A helical minibinder against a DUF3168 domain

The surface this binder covers is a set of beta strands with loops alongside, where aromatic side chains lie among charged and polar ones. It belongs to a DUF3168 domain-containing protein from the Brucella/Ochrobactrum group. Every structure and every effect on binding here is computed, and none is measured.

The target sequence is: MASLSNSLQVAVYNRLLAFTPLTDIVGSGVYDMSTLEAAYPYVTLGDEYNFQDDVTCKKSYRVYFQVDGWSDHRGYKEVKEIAQAVNDALHEYPLDVAGYRLISLSRIKTEYIRQPDGILSHSVSDFLAYIEAL

The starting binder, 87 residues long, is: DEELAEEVEEVLEELSDENIKKFFKKAYKSKNYEKYFKKMSKIQKKLKRLLKILIKMGNDELAEQLWQVLNNFSSRFESYKRSYARR

The predicted pose of the binder on its target:
């Protein structure tokens, strides 16, 4: 049985690459957060933090994860467009998480970070998934 | 445990959003990238360790607060890494 973390990451990755409004901006540029030398613009998938609920006999999880957008366009326009596309792709979308049942998926917040020189723009989108084991 | 809770609360105070912004502002102005990479890495490792402990203990309220701090700090650290990589 694939781990929850792996199954969720694969599902998120596949969804982002299938979502044309996002791929029109970043192409195939969806990577692991460790990627530092990719051509801008792109998206990275960050770490996940898993809180197990102890409410039932079945294992239930609250999983927080992060999706980041990266742009070298001066100003916030492109990175805001990336963040909007990521949100549209994922918010309330019924991901197929192999081995698990997705109960809900929602965006918690999006923040923007900008370099002091104004060249690199960075969006941080946080998501919360409620998941049950099959 | 009182000692852990005190450590976490101290970290939450020290790494307020305002203090994190000030820390990174100093880091961007510095030419000593190795020094700040090491400081950032140490802070991130501490936050991750504390978060794992809080999650294992089931202290979800404090864990969510610490996760928000870790998320804020780590996101800015990733932006800093990429600024350095461009140079």
């Amino acid at each position: 049985m694939a781990s929850l973390s792996n199954s969720l990451q694969v599902a998120v990755y596949n969804r982002l690459l299938a979502f044309t409004p996002l791929t029109d901006i970043v192409g195939s540029g969806v990577y692991d957060m460790s990627t530092l030398e990719a051509a801008y613009p792109y998206v990275t998938l960050g770490d996940e933090y898993n809180f197990q609920d102890d409410v039932t006999c079945k294992k239930s999880y609250r999983v927080y994860f992060q999706v980041d957008g990266w742009s070298d366009h001066r100003g916030y326009k492109e990175v805001k467009e990336i963040a909007q596309a990521v949100n549209d792709a994922l918010h309330e979308y019924p991901l197929d998480v192999a081995g698990y049942r997705l109960i809900s998926l929602s965006r918690i917040k999006t923040e923007y970070i900008r370099q002091p020189d104004g060249i690199l723009s960075h969006s941080v989108s946080d998501f919360l998934a409620y998941i049950e084991a099959l | 445990d009182e000692e852990l809770a005190e450590e976490v609360e101290e970290v939450l105070e020290e790494l307020s959003d305002e203090n994190i912004k000030k820390f990174f502002k100093k880091a961007y102005k510095s030419k000593n990238y190795e020094k700040y990479f090491k400081k950032m890495s140490k802070i991130q490792k501490k936050l991750k360790r504390l978060l794992k402990i809080l999650i294992k203990m089931g202290n979800d309220e404090l864990a969510e607060q610490l996760w928000q701090v870790l998320n804020n700090f780590s996101s800015r650290f990733e932006s800093y890494k990429r600024s350095y990589a461009r140079r």

The binder's fourth helix lies across the strands and reaches the loops, while its second and third helices touch from the side. Each design makes replacements in the current lead, the best design so far, and is compared with it.

We begin with W67M+R82H, which ranks better than the start. Both sit on the fourth helix. Methionine keeps the old tryptophan's contacts with target Tyr49 and Tyr64, and trades Asp126 for Phe51, a natural partner for a flexible, greasy chain. Histidine retains the arginine's hydrogen bonds to target Tyr42 and the Thr35 backbone, and its ring adds Tyr40 and Leu120 to the existing contacts with Leu36 and Trp70. Either replacement could account for the gain, and both enter the current lead.

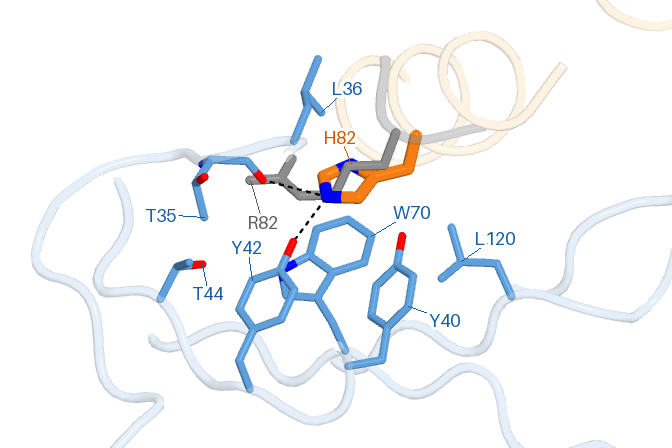
R82H near target Thr35, Tyr42 and Trp70, with the old side chain gray, the new one orange and target residues blue. These views use one predicted model apiece and draw its polar contacts as dashes; a bond that most other predictions lack is treated as absent in the text.

E64F+A85E is expected to hurt. Binder Glu64 lies against target Phe51, forms a salt bridge with Arg62 and hydrogen-bonds to Tyr64. Phenylalanine can supply neither polar interaction and only leans on that tyrosine. Further along the helix, the new Glu85 touches target Leu36 as alanine did, so the lost salt bridge is a reasonable suspect.

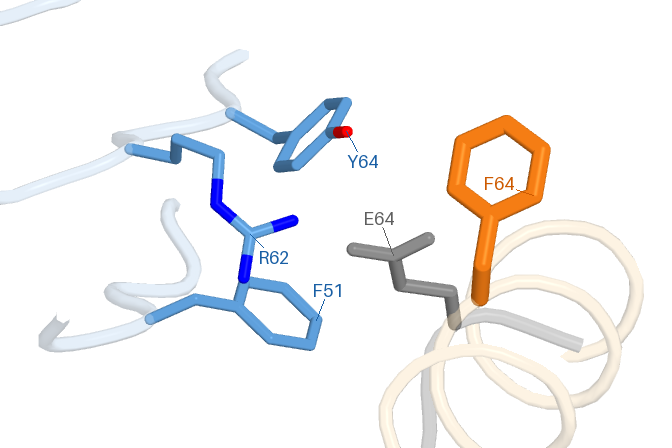
E64F with target Phe51, Arg62 and Tyr64.

With V8T+H82K, the binder is less likely to bind, by the model. Position 8, on the first helix, has no lasting contact with the target either way. Lysine keeps the histidine's hydrogen bonds and still meets target Trp70, but gives up Leu36, Tyr40 and Leu120. This suggests that the site rewards a ring's broad surface as well as hydrogen bonding.

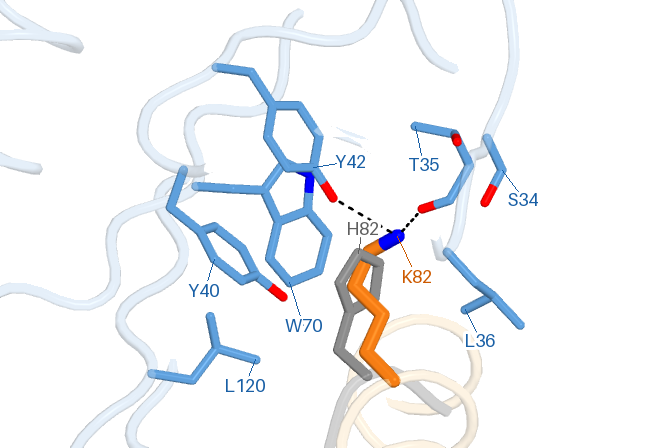
H82K with target Leu36, Tyr40, Tyr42, Trp70 and Leu120.

L51M+R86M ranks about level with the current lead, which stays. On the third helix, methionine takes over leucine's contact with target Tyr49, one hydrophobic chain for another. Near the binder's end, position 86 moves from target Tyr40 to Ile119 and Leu120, apparently an even trade.

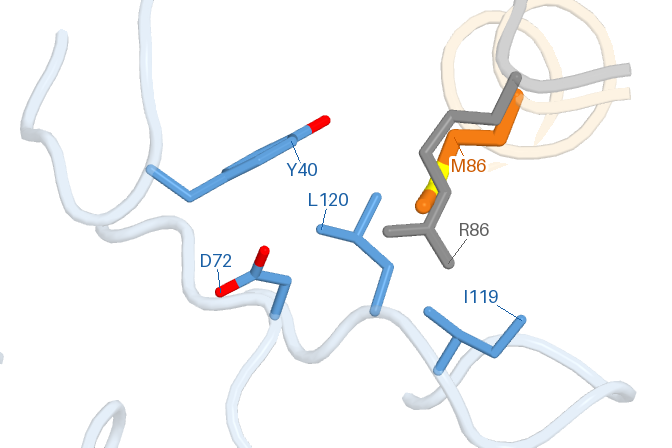
R86M with target Tyr40, Ile119 and Leu120.

Next is M67Y+R86H, an expected weaker binder. Tyrosine at 67 reaches target Tyr49 and Tyr64 but misses Phe51, as the original tryptophan did, so a rigid ring may fit here less well than methionine. Histidine at 86 exchanges target Tyr40 for Leu120 and could share the blame.

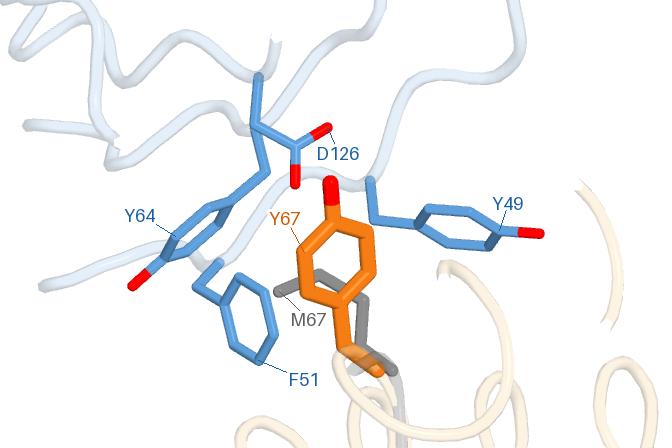
M67Y with target Tyr49, Phe51 and Tyr64.

S79A+K81A ranks far worse. Binder Ser79, on the fourth helix, hydrogen-bonds to target Gln115 and His122; alanine has no hydroxyl and keeps only the backbone bond to Gln115. Shortening binder Lys81 removes its contact with target Leu36, and binder Glu78 now sits near the like-charged target Asp68. The missing hydroxyl is a plausible cause, though it is not tested alone.

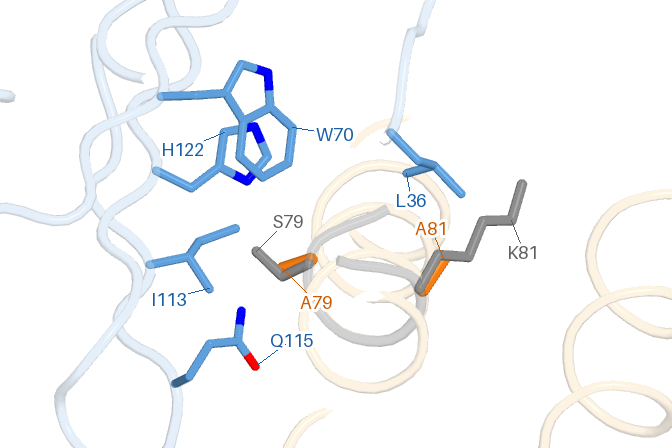
S79A+K81A with target Leu36, Gln115 and His122.

For L51W+I55S, the model expects no real change, and neither replacement is kept. Tryptophan spans target Tyr49 and Phe51, where leucine met only the tyrosine. A turn along the third helix, serine abandons isoleucine's contact with target Phe51 and just grazes Asn50. The larger side chain may be making up for the smaller.

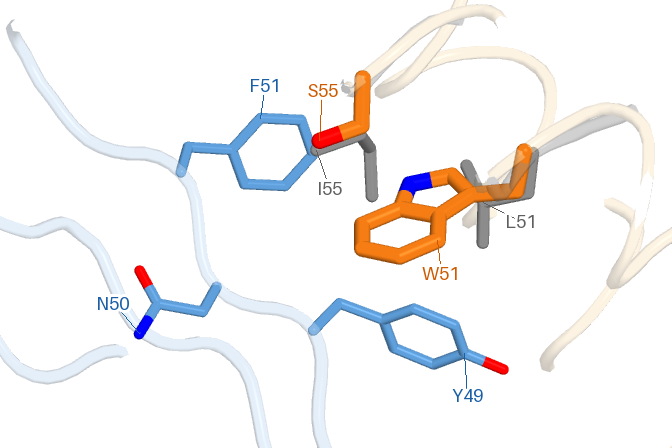
L51W+I55S with target Tyr49, Asn50 and Phe51.

E64T+R86L is less likely to bind, by the model. Threonine is short and uncharged, and only brushes target Phe51, Arg62 and Tyr64, all of which glutamate engaged. Leucine at 86 leaves target Tyr40 for Leu120. Methionine made a similar move without evident cost, which points tentatively toward position 64.

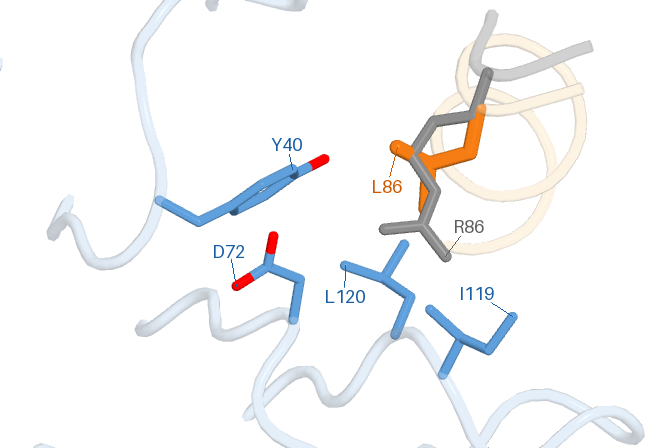
R86L with target Tyr40, Ile119 and Leu120.

Y28S+E64A is expected to hurt a great deal. On the second helix, serine still touches target Pro116 but loses the tyrosine's hydrogen bond to Gln115. Alanine at 64 drops the salt bridge to target Arg62 and the hydrogen bond to Tyr64, leaving a faint contact with Phe51.

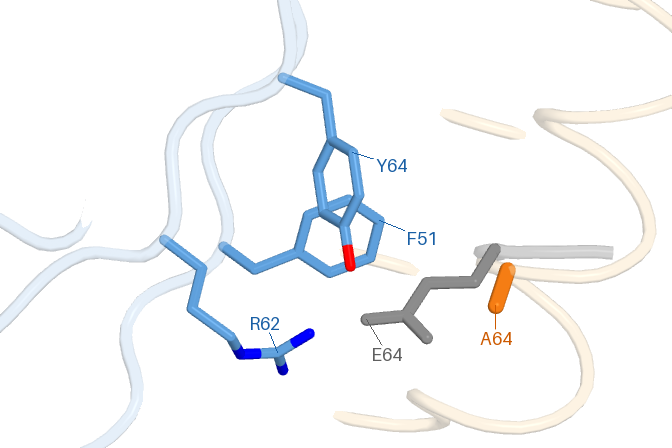
E64A with target Phe51, Arg62 and Tyr64.

Y28S+M40A ranks much the same as the current lead and is not carried forward. Binder position 40, on the third helix, stays clear of the target, and Ser28 again loses the bond to target Gln115. That bond therefore looks dispensable, and we can infer that the previous design's large drop comes mainly from removing binder Glu64.

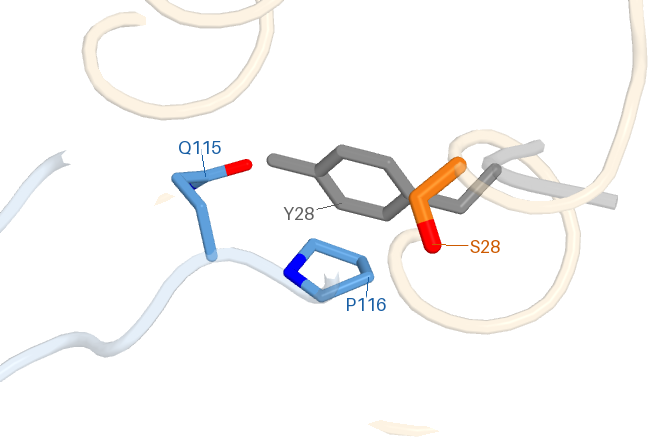
Y28S with target Gln115 and Pro116.

The model expects Y28M+E78T to be a weaker binder. Methionine at 28 keeps the contact with target Pro116, as serine did. On the fourth helix, threonine stays against target Trp70 and gains His122, but loses the glutamate's hydrogen bond to Ser34. The whole binder also shifts, rearranging its contacts with target Tyr49 and Phe51. Glu78 may help hold the helix in position.

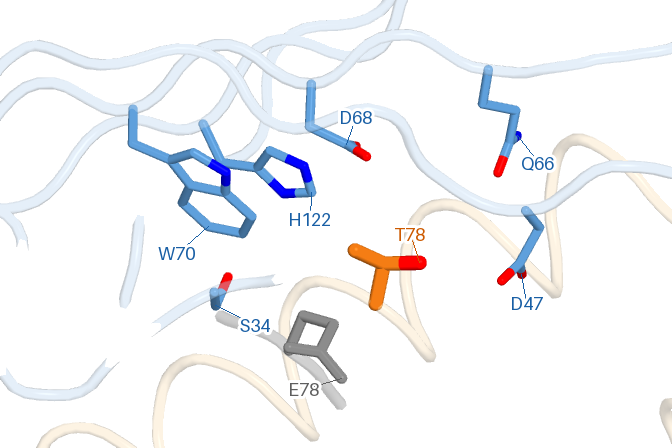
E78T with target Ser34, Trp70 and His122.

N71M+S83Y is expected to help. Binder Asn71 touched only target Gln66, whereas the longer methionine also reaches Tyr49 and Asp126. Ser83 hardly met the target, and tyrosine now lies along the loop of Gln115, Pro116 and Asp117, where proline offers a good surface for a ring. Binder Ser75 regains a hydrogen bond to target Gln66, while binder Tyr28 and Glu64 lose theirs. The added surface seems to outweigh those losses, and this pair joins the current lead.

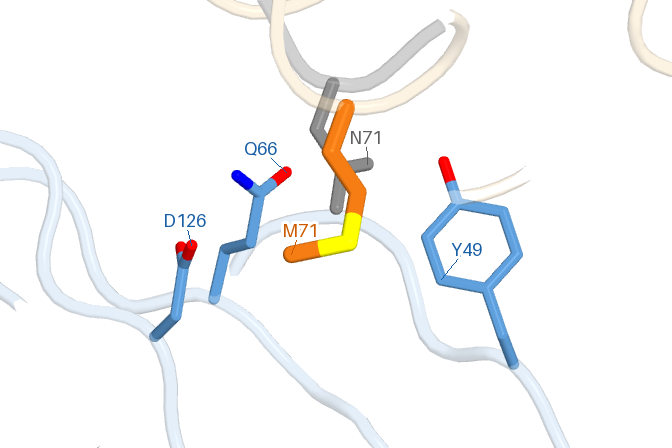
N71M with target Tyr49, Gln66 and Asp126.

S74K+Y83F leaves the ranking essentially unchanged, so the current lead stands. Lysine, midway along the fourth helix, forms a salt bridge with target Asp47, which serine scarcely reached. Phenylalanine keeps target Gln115 but loses Pro116 and Asp117. The effects may cancel, or both may be small.

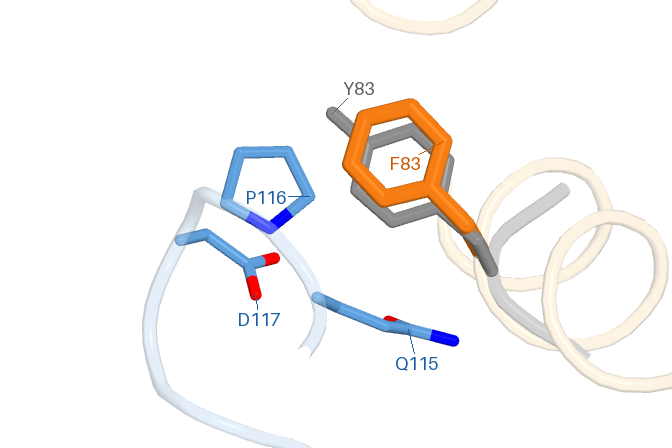
Y83F with target Gln115, Pro116 and Asp117.

M71R+Y83A ranks worse. Arginine makes salt bridges with target Glu111 and Asp126, but it also approaches the positive Lys109 and gives up Tyr49. Alanine at 83 loses nearly all of the tyrosine's contact with the target loop. Whichever replacement dominates, the new charge pairs do not make up for what is lost.

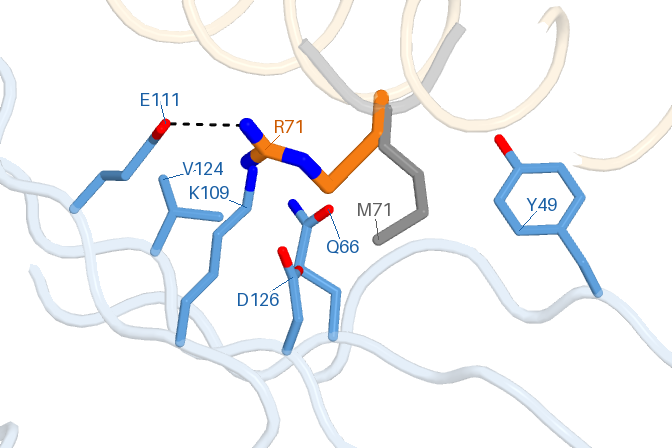
M71R with target Tyr49, Lys109, Glu111 and Asp126.

I55Q+R86Y is more likely to bind, by the model. Glutamine preserves isoleucine's contact with target Phe51, and its amide adds a hydrogen bond to the Asn50 backbone. In the current lead, binder Arg86 has a salt bridge with target Asp117. Tyrosine gives that up to settle among Tyr40, Ile119 and Leu120 and hydrogen-bond to Asp72. Each replacement combines nonpolar contact with a polar bond, so either may contribute, and both are carried forward.

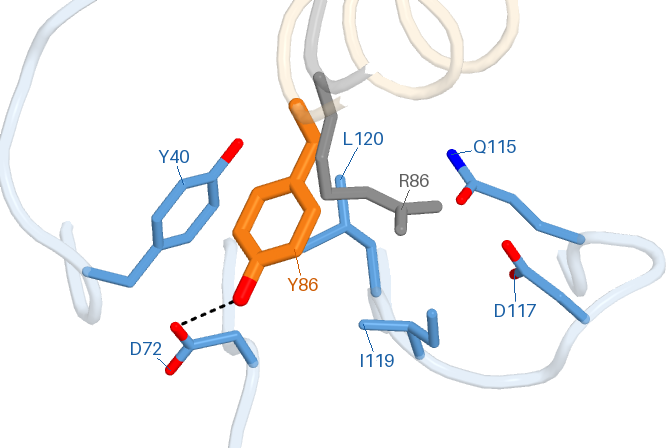
R86Y with target Tyr40, Asp72, Ile119 and Leu120.

H82I+Y83T is expected to hurt. Isoleucine touches target Ser34, Trp70 and Leu120, but cannot reproduce histidine's hydrogen bonds to Tyr42 and the Thr35 backbone. Threonine at 83 only skims target Gln115, and binder Glu78 and Ser79 also lose hydrogen bonds. Taken with the earlier lysine, this suggests that position 82 is best served by a ring that is also polar.

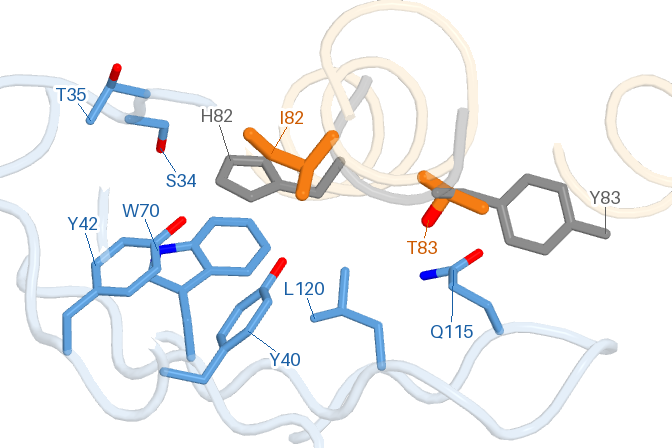
H82I+Y83T with target Thr35, Tyr42, Trp70 and Gln115.

E64D+Y86P gives an expected weaker binder. Aspartate keeps the salt bridge to target Arg62 and hydrogen-bonds to Tyr64, but the shorter chain misses Phe51, and binder Asp60 loses its own bridge to that arginine. Proline surrenders everything the tyrosine at 86 touched and may disturb the helix end. We therefore cannot tell whether aspartate alone would be tolerated.

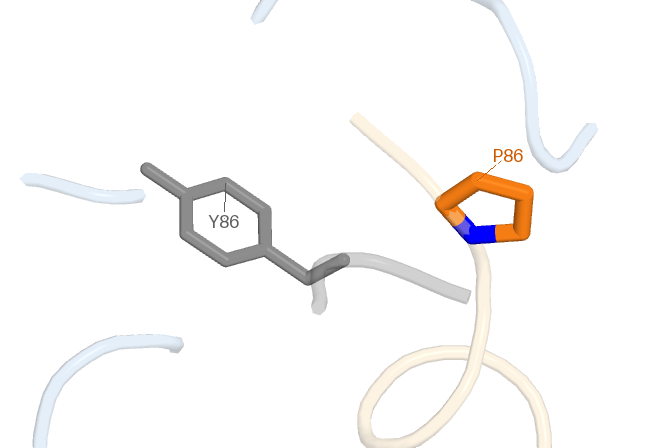
Y86P, with the earlier binder laid onto the new pose and no target residue near enough to draw.

E64S+L70P ranks much worse. Serine loses both the salt bridge to target Arg62 and the contact with Phe51. Proline still meets target Tyr49, as leucine did, but it lacks the backbone NH needed inside a helix. Farther along, binder Tyr86 loses its hold on target Asp72. A strained helix may be compounding the loss of the glutamate.

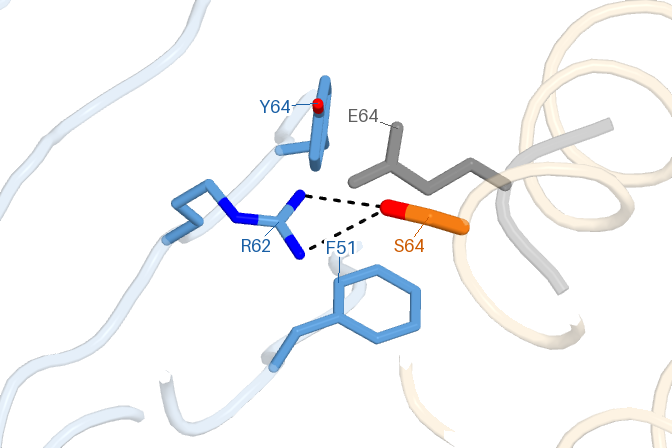
E64S with target Phe51, Arg62 and Tyr64.

The best design overall carries W67M+R82H, N71M+S83Y and I55Q+R86Y. It ranks far better than the start, and its interface is predicted with confidence, although whether it really binds is unknown.

Its sequence is: DEELAEEVEEVLEELSDENIKKFFKKAYKSKNYEKYFKKMSKIQKKLKRLLKILQKMGNDELAEQLMQVLMNFSSRFESYKHYYAYR

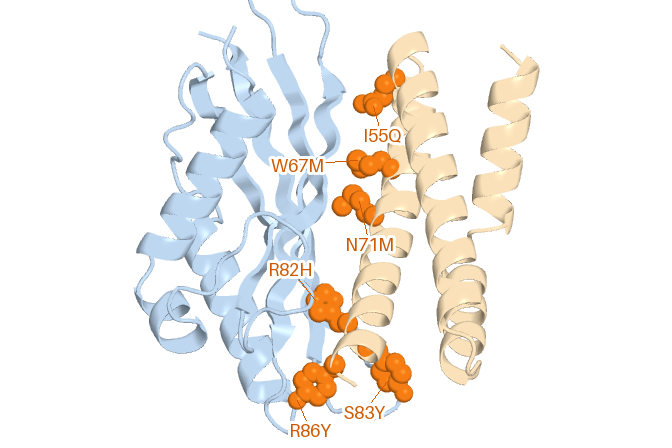
The final complex, with the target pale blue, the binder pale orange and the side chains that differ from the start as orange spheres.

So what does this target want? Over its strands, the predictions favor flexible hydrophobic side chains, with binder Met67 and Met71 covering the patch around target Tyr49, Phe51 and Tyr64. At the edge of that patch, they favor binder Glu64, which both pairs with target Arg62 and reaches Phe51, and Gln55, which bonds to the target's backbone. Further along the fourth helix, they favor keeping the hydrogen bonds of binder Glu78 to target Ser34 and of binder Ser79 to target Gln115.

At the target's loops, the predictions favor rings: binder His82 beside target Tyr42 and Trp70, binder Tyr83 along Gln115 to Asp117, and binder Tyr86 among Tyr40, Asp72, Ile119 and Leu120. Binder positions 28 and 51 appear more forgiving.

The predictions argue against removing the acid at binder position 64 or the hydroxyl at 79, putting a bulky ring at 67, losing the rings at 82 and 83, and placing proline in the fourth helix. Since replacements come in pairs, these single-position preferences remain inferences. Their common thread is a side chain that fits the surface while satisfying a polar partner nearby, which the predictions favor over simply adding salt bridges.